Side-chain edits in a nanobody against ribosomal protein L27

The target was 60S ribosomal protein L27 from Anaeramoeba flamelloides: MNIYKEKKAVILLRGRFAGRKAVVIQNWDEANPKGYNFPHCLVVGIDHYPKKINRQMKKRQKARRSSVKPFVKVVNQAHLMPTRYNISLNVSKKKANLKLFGDVSTRSEMKKELKKALTKKYLNGKNKWLFTKLRF

The starting nanobody, numbered sequentially rather than by an antibody scheme, was: QVQLQESGGGLVQAGGSLRLSCAASGTTDGILFDGWYRQAPGKQREWVAGINPEGHKNYADFVKGRFTISRDNAKNTVFLQMNSLKPEDTAVYYCNRLIDDREHEEGPWGKGTQVTVSS

Folding the sequences together gives this model.
Amino acid sequence: MNIYKEKKAVILLRGRFAGRKAVVIQNWDEANPKGYNFPHCLVVGIDHYPKKINRQMKKRQKARRSSVKPFVKVVNQAHLMPTRYNISLNVSKKKANLKLFGDVSTRSEMKKELKKALTKKYLNGKNKWLFTKLRF
Amino acid sequence: QVQLQESGGGLVQAGGSLRLSCAASGTTDGILFDGWYRQAPGKQREWVAGINPEGHKNYADFVKGRFTISRDNAKNTVFLQMNSLKPEDTAVYYCNRLIDDREHEEGPWGKGTQVTVSS
């Protein structure tokens, strides 16, 4: 059964982003022709978390503080802990996929699209769990 | 509030076994997963093993099948069975419970339980 299906919320267990929450963008339970010989996922998570905002802040200050910086990584499934949560980012597969991850320029554009989607979720009060850093 | 207490550490010869226990008290609502971590002198704490509420288990690469994480839900206790211990496994071992409650931290790390593996 595919426990790491798209939209599954996961926690990274290793690496620079250990303890971070992330969302599965693409999942590969079997051999991947791009050279990964283990089950893996393309995931997006929060690198820099948004800060609190209040009504007294100026519009530009609110926008800056509510902006998120995402990370995008290919992660061995053995280094992910699946959760019961699913999170929809509403980013098309054409704009976020493993092929785009493989090139510096297209990876940068993909991160911009994911940043837009994550920032929108945060500002709308959606998926608050994703925007809180765990103390790993 | 969740409180965790590690036990079961000790001194053992290389190749030996130990069973660590992590007794949890307090609410079980919102658990994301339970984990075992270790910290050797002069090193950063590193994740060893984890188990989620559905029973899915993951291990750090260095475990290589030697350790097994498990949970007894009736006793609210998480275990780490450590077999084929090596001197490199010497560390203070901690457990931690990650909870989906943004008003509470997972709590400060406890004192842990010392595992010492002699040559």
């Amino acid at each position: 059964m595919n426990i790491y299906k798209e939209k599954k919320a996961v926690i990274l267990l290793r690496g620079r982003f250990a303890g971070r929450k992330a969302v599965v963008i693409q999942n590969w339970d079997e051999a991947n022709p791009k050279g990964y010989n283990f089950p893996h996922c393309l995931v997006v998570g929060i690198d820099h978390y948004p800060k609190k905002i209040n009504r007294q802040m100026k519009k530009r200050q609110k926008a800056r503080r509510s902006s998120v910086k995402p990370f995008v990584k290919v992660v061995n499934q053995a280094h992910l802990m699946p959760t019961r949560y699913n999170i929809s980012l509403n980013v098309s597969k054409k704009k976020a996929n493993l092929k785009l991850f493989g090139d510096v320029s297209t990876r940068s554009e993909m991160k911009k699209e994911l940043k837009k989607a994550l920032t929108k979720k945060y500002l709308n009060g959606k998926n608050k769990w994703l925007f809180t850093k765990l103390r790993f | 509030q969740v409180q965790l207490q590690e036990s079961g550490g000790g001194l053992v010869q290389a190749g030996g076994s130990l069973r660590l226990s992590c007794a949890a008290s307090g609410t079980t609502d919102g658990i994301l997963f339970d984990g075992w971590y270790r910290q050797a002198p002069g090193k950063q704490r590193e994740w060893v093993a984890g188990i989620n509420p559905e029973g899915h288990k993951n291990y750090a690469d260095f475990v290589k099948g030697r350790f097994t994480i498990s949970r007894d839900n009736a006793k609210n206790t998480v275990f780490l069975q450590m077999n084929s211990l090596k001197p490199e496994d010497t560390a203070v071992y901690y457990c931690n419970r990650l909870i989906d409650d943004r008003e509470h931290e997972e709590g400060p790390w406890g004192k842990g339980t010392q595992v010492t593996v002699s040559s």

All structures and binding effects here were computed, not measured in a lab.

The first step changed the binder's L to I at position 98 and D to M at position 100, both in CDR3. L98 had rested on target F136, while D100 had hydrogen-bonded to target Y85 and W129. The predicted verdict was beneficial, and this variant became the template, the design used for further edits. I98 now met target L134, and M100 lay against Y85 and W129. Those rings may prefer methionine to a partly buried charge, though neither edit was tested alone.

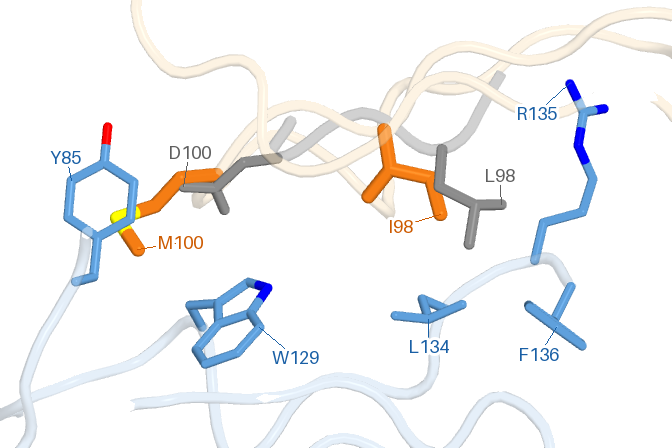
D to M at position 100 and L to I at position 98, with old side chains gray, new ones orange, and target Y85, W129, L134 and F136 blue. Dashes in these pictures mark polar contacts in a single prediction; the text follows the consensus of the predictions, so the two can differ.

Step two put R to Y at position 102 in CDR3, where arginine had no lasting target contact. The edit was modelled as strongly affinity-reducing and was dropped. Y102 leaned on target K128, a new contact that does not explain the loss.

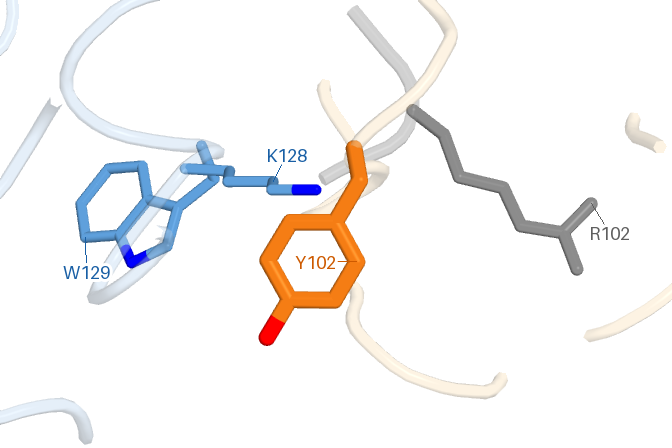
R to Y at position 102 near target K128 and W129, with the old binder overlaid on the new pose.

Step three tried N to R at position 96 in CDR3. The asparagine had hydrogen-bonded to both backbone and side chain of target R135. According to the prediction, the binder became worse at holding the target, so the template stayed. R96 only grazed R135, and binder G107 and W109 lost their contacts with it. A long cation probably fitted poorly beside another arginine.

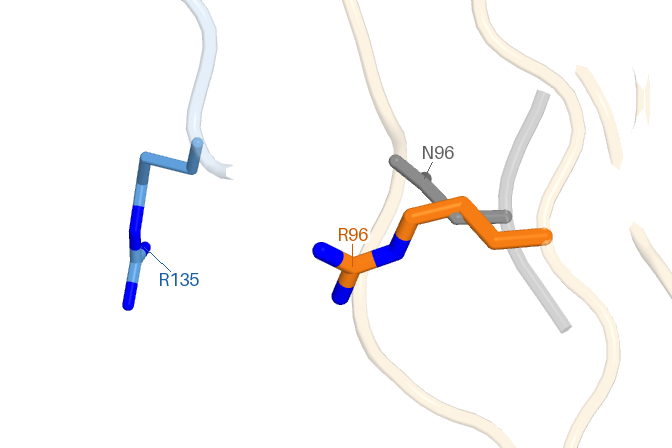
N to R at position 96 beside target R135.

Step four combined E to L at position 103 with G to Y at position 107, both in CDR3. E103 had formed a salt bridge with target K21 and touched L134, while the G107 backbone had bonded to target R135. Against the template, predicted binding was far inferior, and both edits were discarded. The variant could not be placed reliably. Lost charge pairing or crowding at the glycine could be responsible.

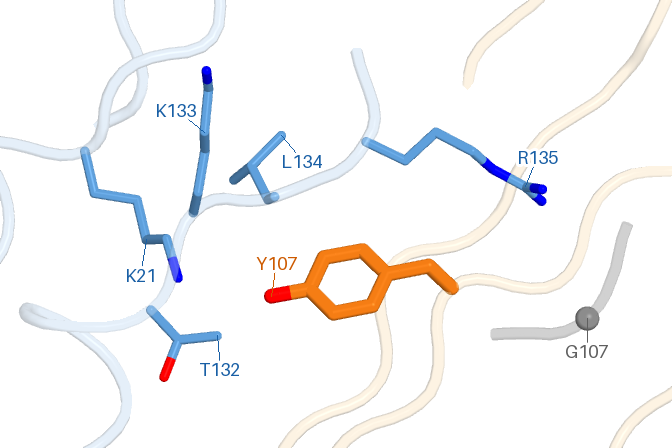
G to Y at position 107, overlaid on the earlier pose, near target K21, L134 and R135.

Step five made G to S at position 50, a CDR2 residue that had just brushed target M81. The computed verdict was severely detrimental, and glycine stayed. No dependable binding arrangement emerged; perhaps even a small side chain lacked room here.

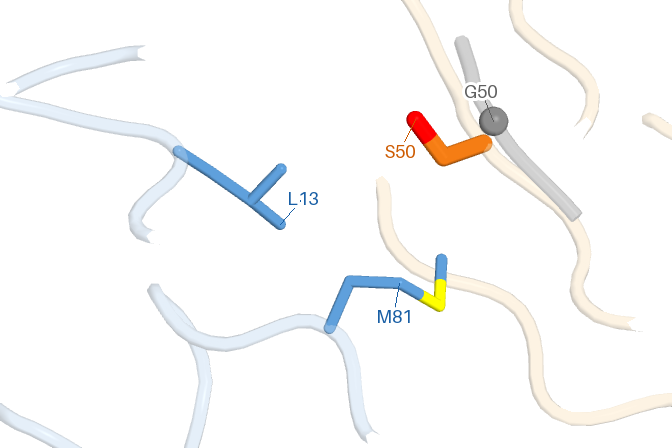
G to S at position 50 near target L13 and M81.

Step six paired Y to Q at position 59 in CDR2 with N to Y at position 96. The Y59 backbone had bonded to target R14, and N96 to target R135. The pair was predicted to be sharply affinity-reducing and was set aside. Its placement was uncertain. Losing N96 again was a plausible cause, but position 59 may have contributed.

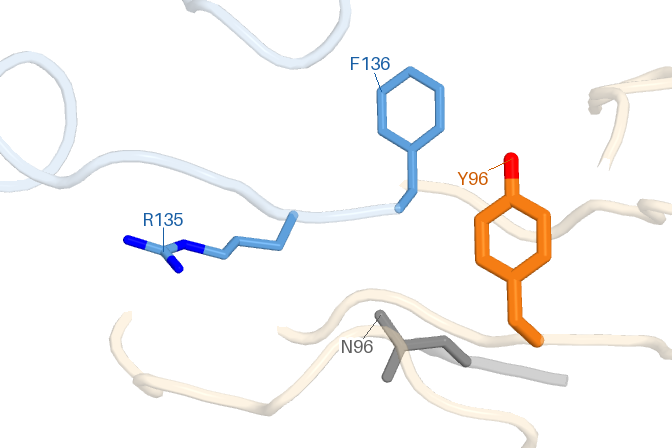
N to Y at position 96 near target R135 and F136.

Step seven brought N to F at position 58 in CDR2 and M to V at position 100. N58 had touched target L13 and bonded to the A78 backbone, while M100 had covered target Y85 and W129. The prediction had this binder holding on far worse, so neither edit was kept. With no trustworthy pose, a lost hydrogen bond and valine's shorter reach were only candidate explanations.

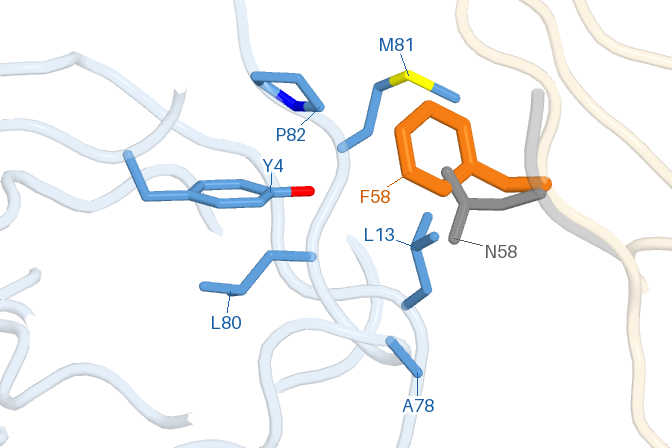
N to F at position 58, overlaid on the earlier pose, near target L13, A78 and M81.

Step eight changed M to L at position 100 and E to Q at position 106 in CDR3. M100 had sat on target Y85 and W129, and E106 had formed a salt bridge with target R135. Modelled binding fell far below that of the template, which was retained. L100 still reached both rings. Q106 bonded to the R135 backbone, but the salt bridge disappeared, as did the contacts of binder N96 and W109 with R135. That disruption may have mattered, though leucine could not be cleared.

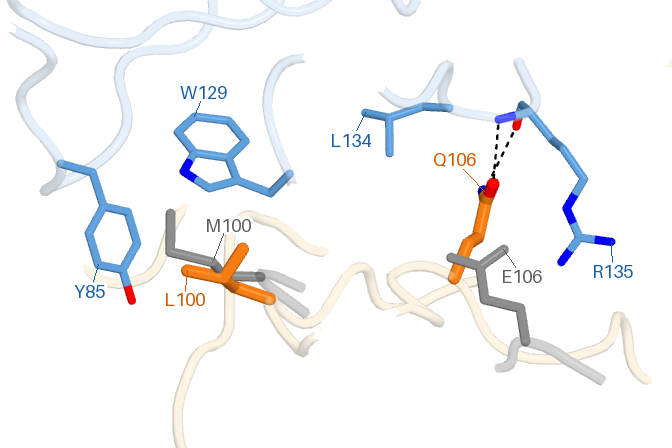
M to L at position 100 and E to Q at position 106, with target Y85, W129 and R135.

Step nine was F to M at position 33 in CDR1, where the ring had contacted target I11, L13, M81 and F136. The edit was judged beneficial in the prediction and entered the template. M33 kept only M81 and F136. Fewer contacts hardly explain a gain, but a flexible chain may have settled more comfortably into this hydrophobic patch.

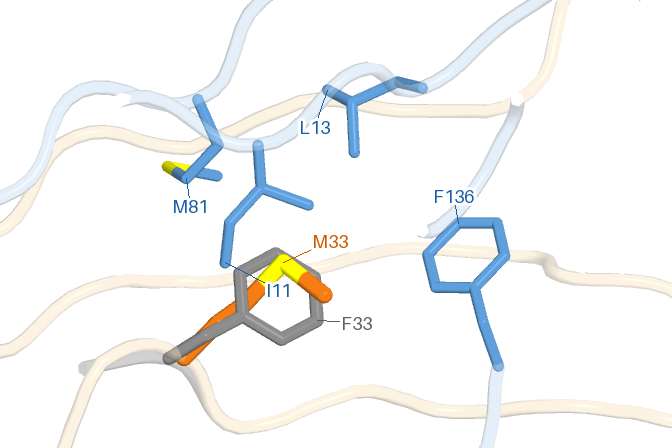
F to M at position 33 among target I11, L13, M81 and F136.

Step ten joined N to K at position 58 with I to L at position 98. N58 had engaged target L13 and the A78 backbone, and I98 had touched target L134. The pair came out as affinity-enhancing in the model, and both were carried forward. K58 lay along target L13 and M81 and hydrogen-bonded to Y4 and the Q77 backbone, while L98 kept L134. Lysine's greasy stem and polar tip seemed well matched to this site, although its effect was not isolated.

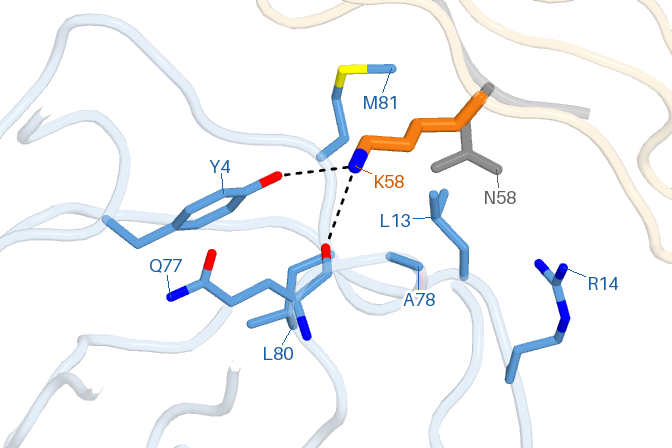
N to K at position 58 with target Y4, L13, Q77 and M81.

Step eleven introduced N to Q at position 52 in CDR2 and L to F at position 98. N52 had touched target M81 and bonded to the P82 backbone, and L98 had met target L134. By the prediction, the binder's hold became much weaker, and the template stood. No reliable pose was found; either larger side chain might have crowded the interface.

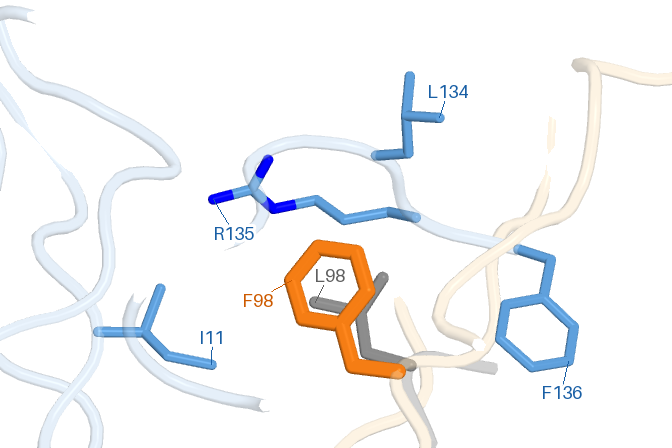
L to F at position 98 near target I11, L134 and F136.

Step twelve took N to Q at position 52 alone, again replacing the contact with target M81 and P82. Compared with the template, expected binding was far inferior, and the edit was rejected. The pose was again unresolved. One extra methylene probably put the amide out of register with the target backbone. Since this edit sufficed for a large loss, the effect of F98 remained unknown.

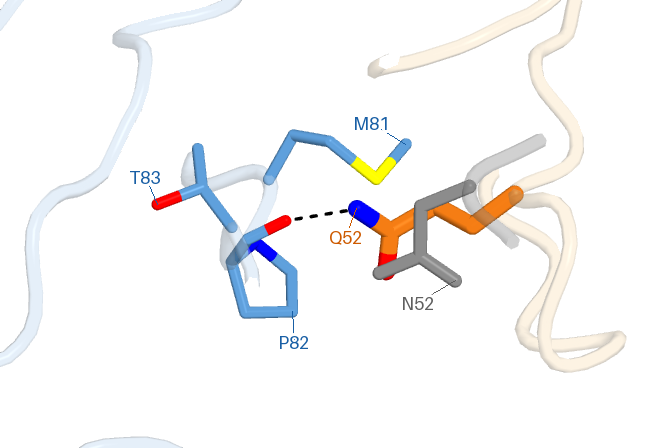
N to Q at position 52 beside target M81, P82 and T83.

Step thirteen made K to T at position 58, where lysine had spanned target Y4, L13, Q77 and M81. The predicted effect was heavily detrimental, so lysine stayed. T58 still touched L13 and M81 but made neither hydrogen bond, presumably being too short. Binder N96 also let go of target R135.

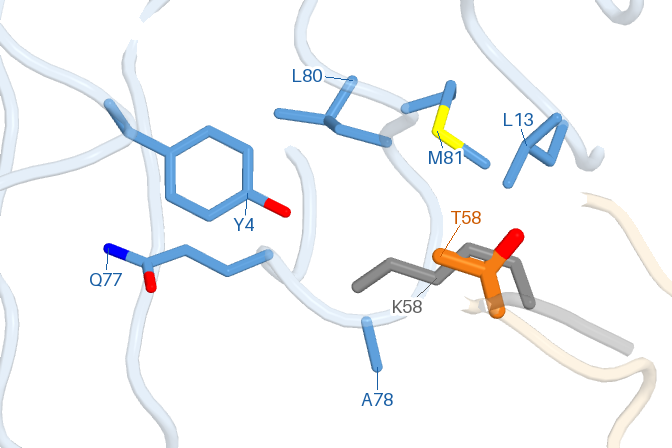
K to T at position 58 with target Y4, L13, Q77 and M81.

Step fourteen tried L to F at position 32 in CDR1. The leucine had nestled among target I11, T83, Y85, W129 and L134. The edit was computed to be strongly affinity-reducing and was not kept. F32 had no stable contact, binder Y37 lost target F136, and binder N96 lost target R135. The ring was likely too bulky for that pocket.

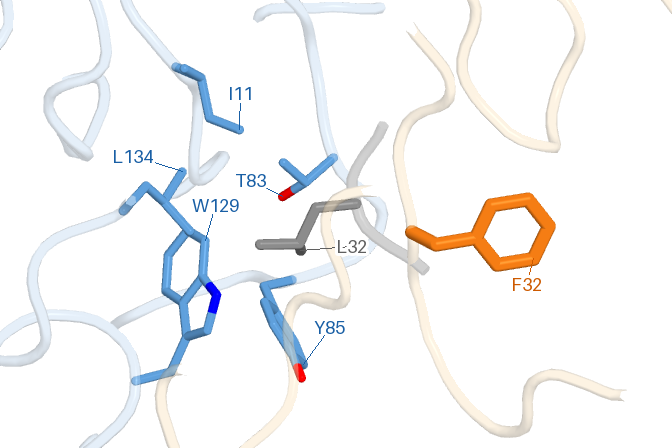
L to F at position 32 with target I11, T83, Y85, W129 and L134.

Step fifteen combined E to Q at position 103 with P to H at position 108 in CDR3. In this template E103 had only skimmed target T132, while the P108 backbone had bonded to target R135. The binder was predicted to hold less well, and both edits were dropped. Q103 grazed target K128, H108 made no lasting contact, and binder E54 lost its salt bridge to target R84. Proline may have helped shape the loop, but the edits were not separated.

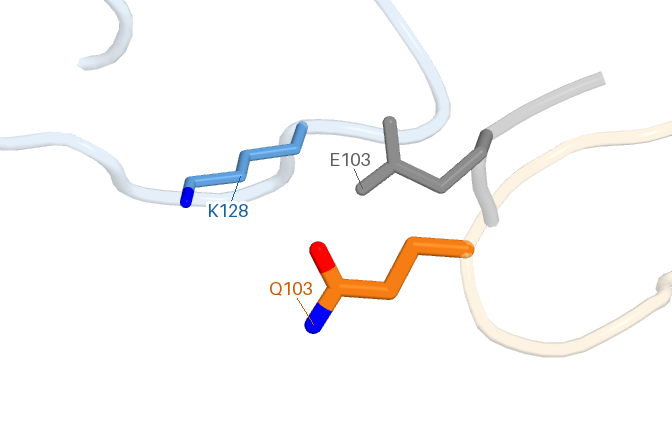
E to Q at position 103 near target K128, with the old binder overlaid on the new pose.

Step sixteen put R to F at position 102, where arginine had scarcely reached target K128. Predicted binding was about level with the template, which was kept. F102 rested on target K128 and W129 to no evident benefit. Tyrosine's much poorer showing might reflect its hydroxyl or the earlier template.

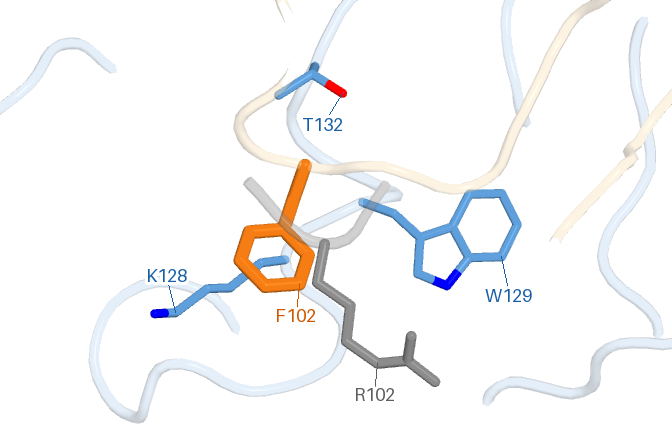
R to F at position 102 near target K128, W129 and T132.

The best design was the template from step ten: QVQLQESGGGLVQAGGSLRLSCAASGTTDGILMDGWYRQAPGKQREWVAGINPEGHKKYADFVKGRFTISRDNAKNTVFLQMNSLKPEDTAVYYCNRLIMDREHEEGPWGKGTQVTVSS

It carried F to M at position 33, N to K at position 58 and D to M at position 100, with position 98 back to leucine. It was predicted to bind far better than the start, with a confidently modelled interface.

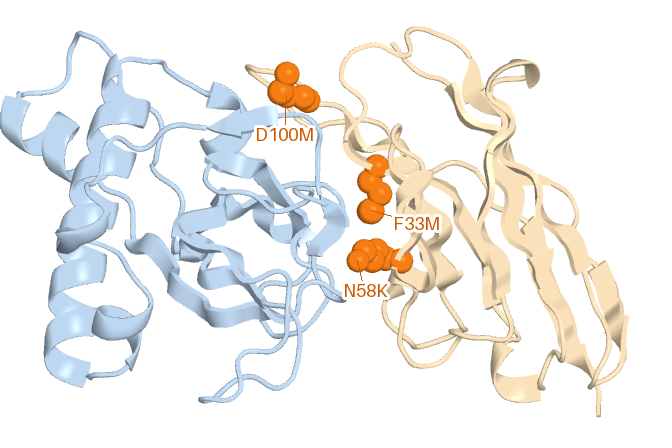
The final complex, with the target pale blue, the binder pale orange and side chains that differ from the start as orange spheres.

Overall, the predictions favored aliphatic or flexible hydrophobic binder residues on this target's nonpolar surface: L32 among I11, Y85, W129 and L134, M33 on M81 and F136, L98 on L134, and M100 on Y85 and W129. They also favored polar binder residues with suitable reach, namely a long K58 for target Y4 and Q77, a short N52 for the target P82 backbone, and N96 with the G107 and P108 backbones around target R135. They argued against extra bulk at binder positions 32, 50 and 52, threonine at 58, tyrosine at 102, and edits that disturbed the hydrogen bonds to target R135.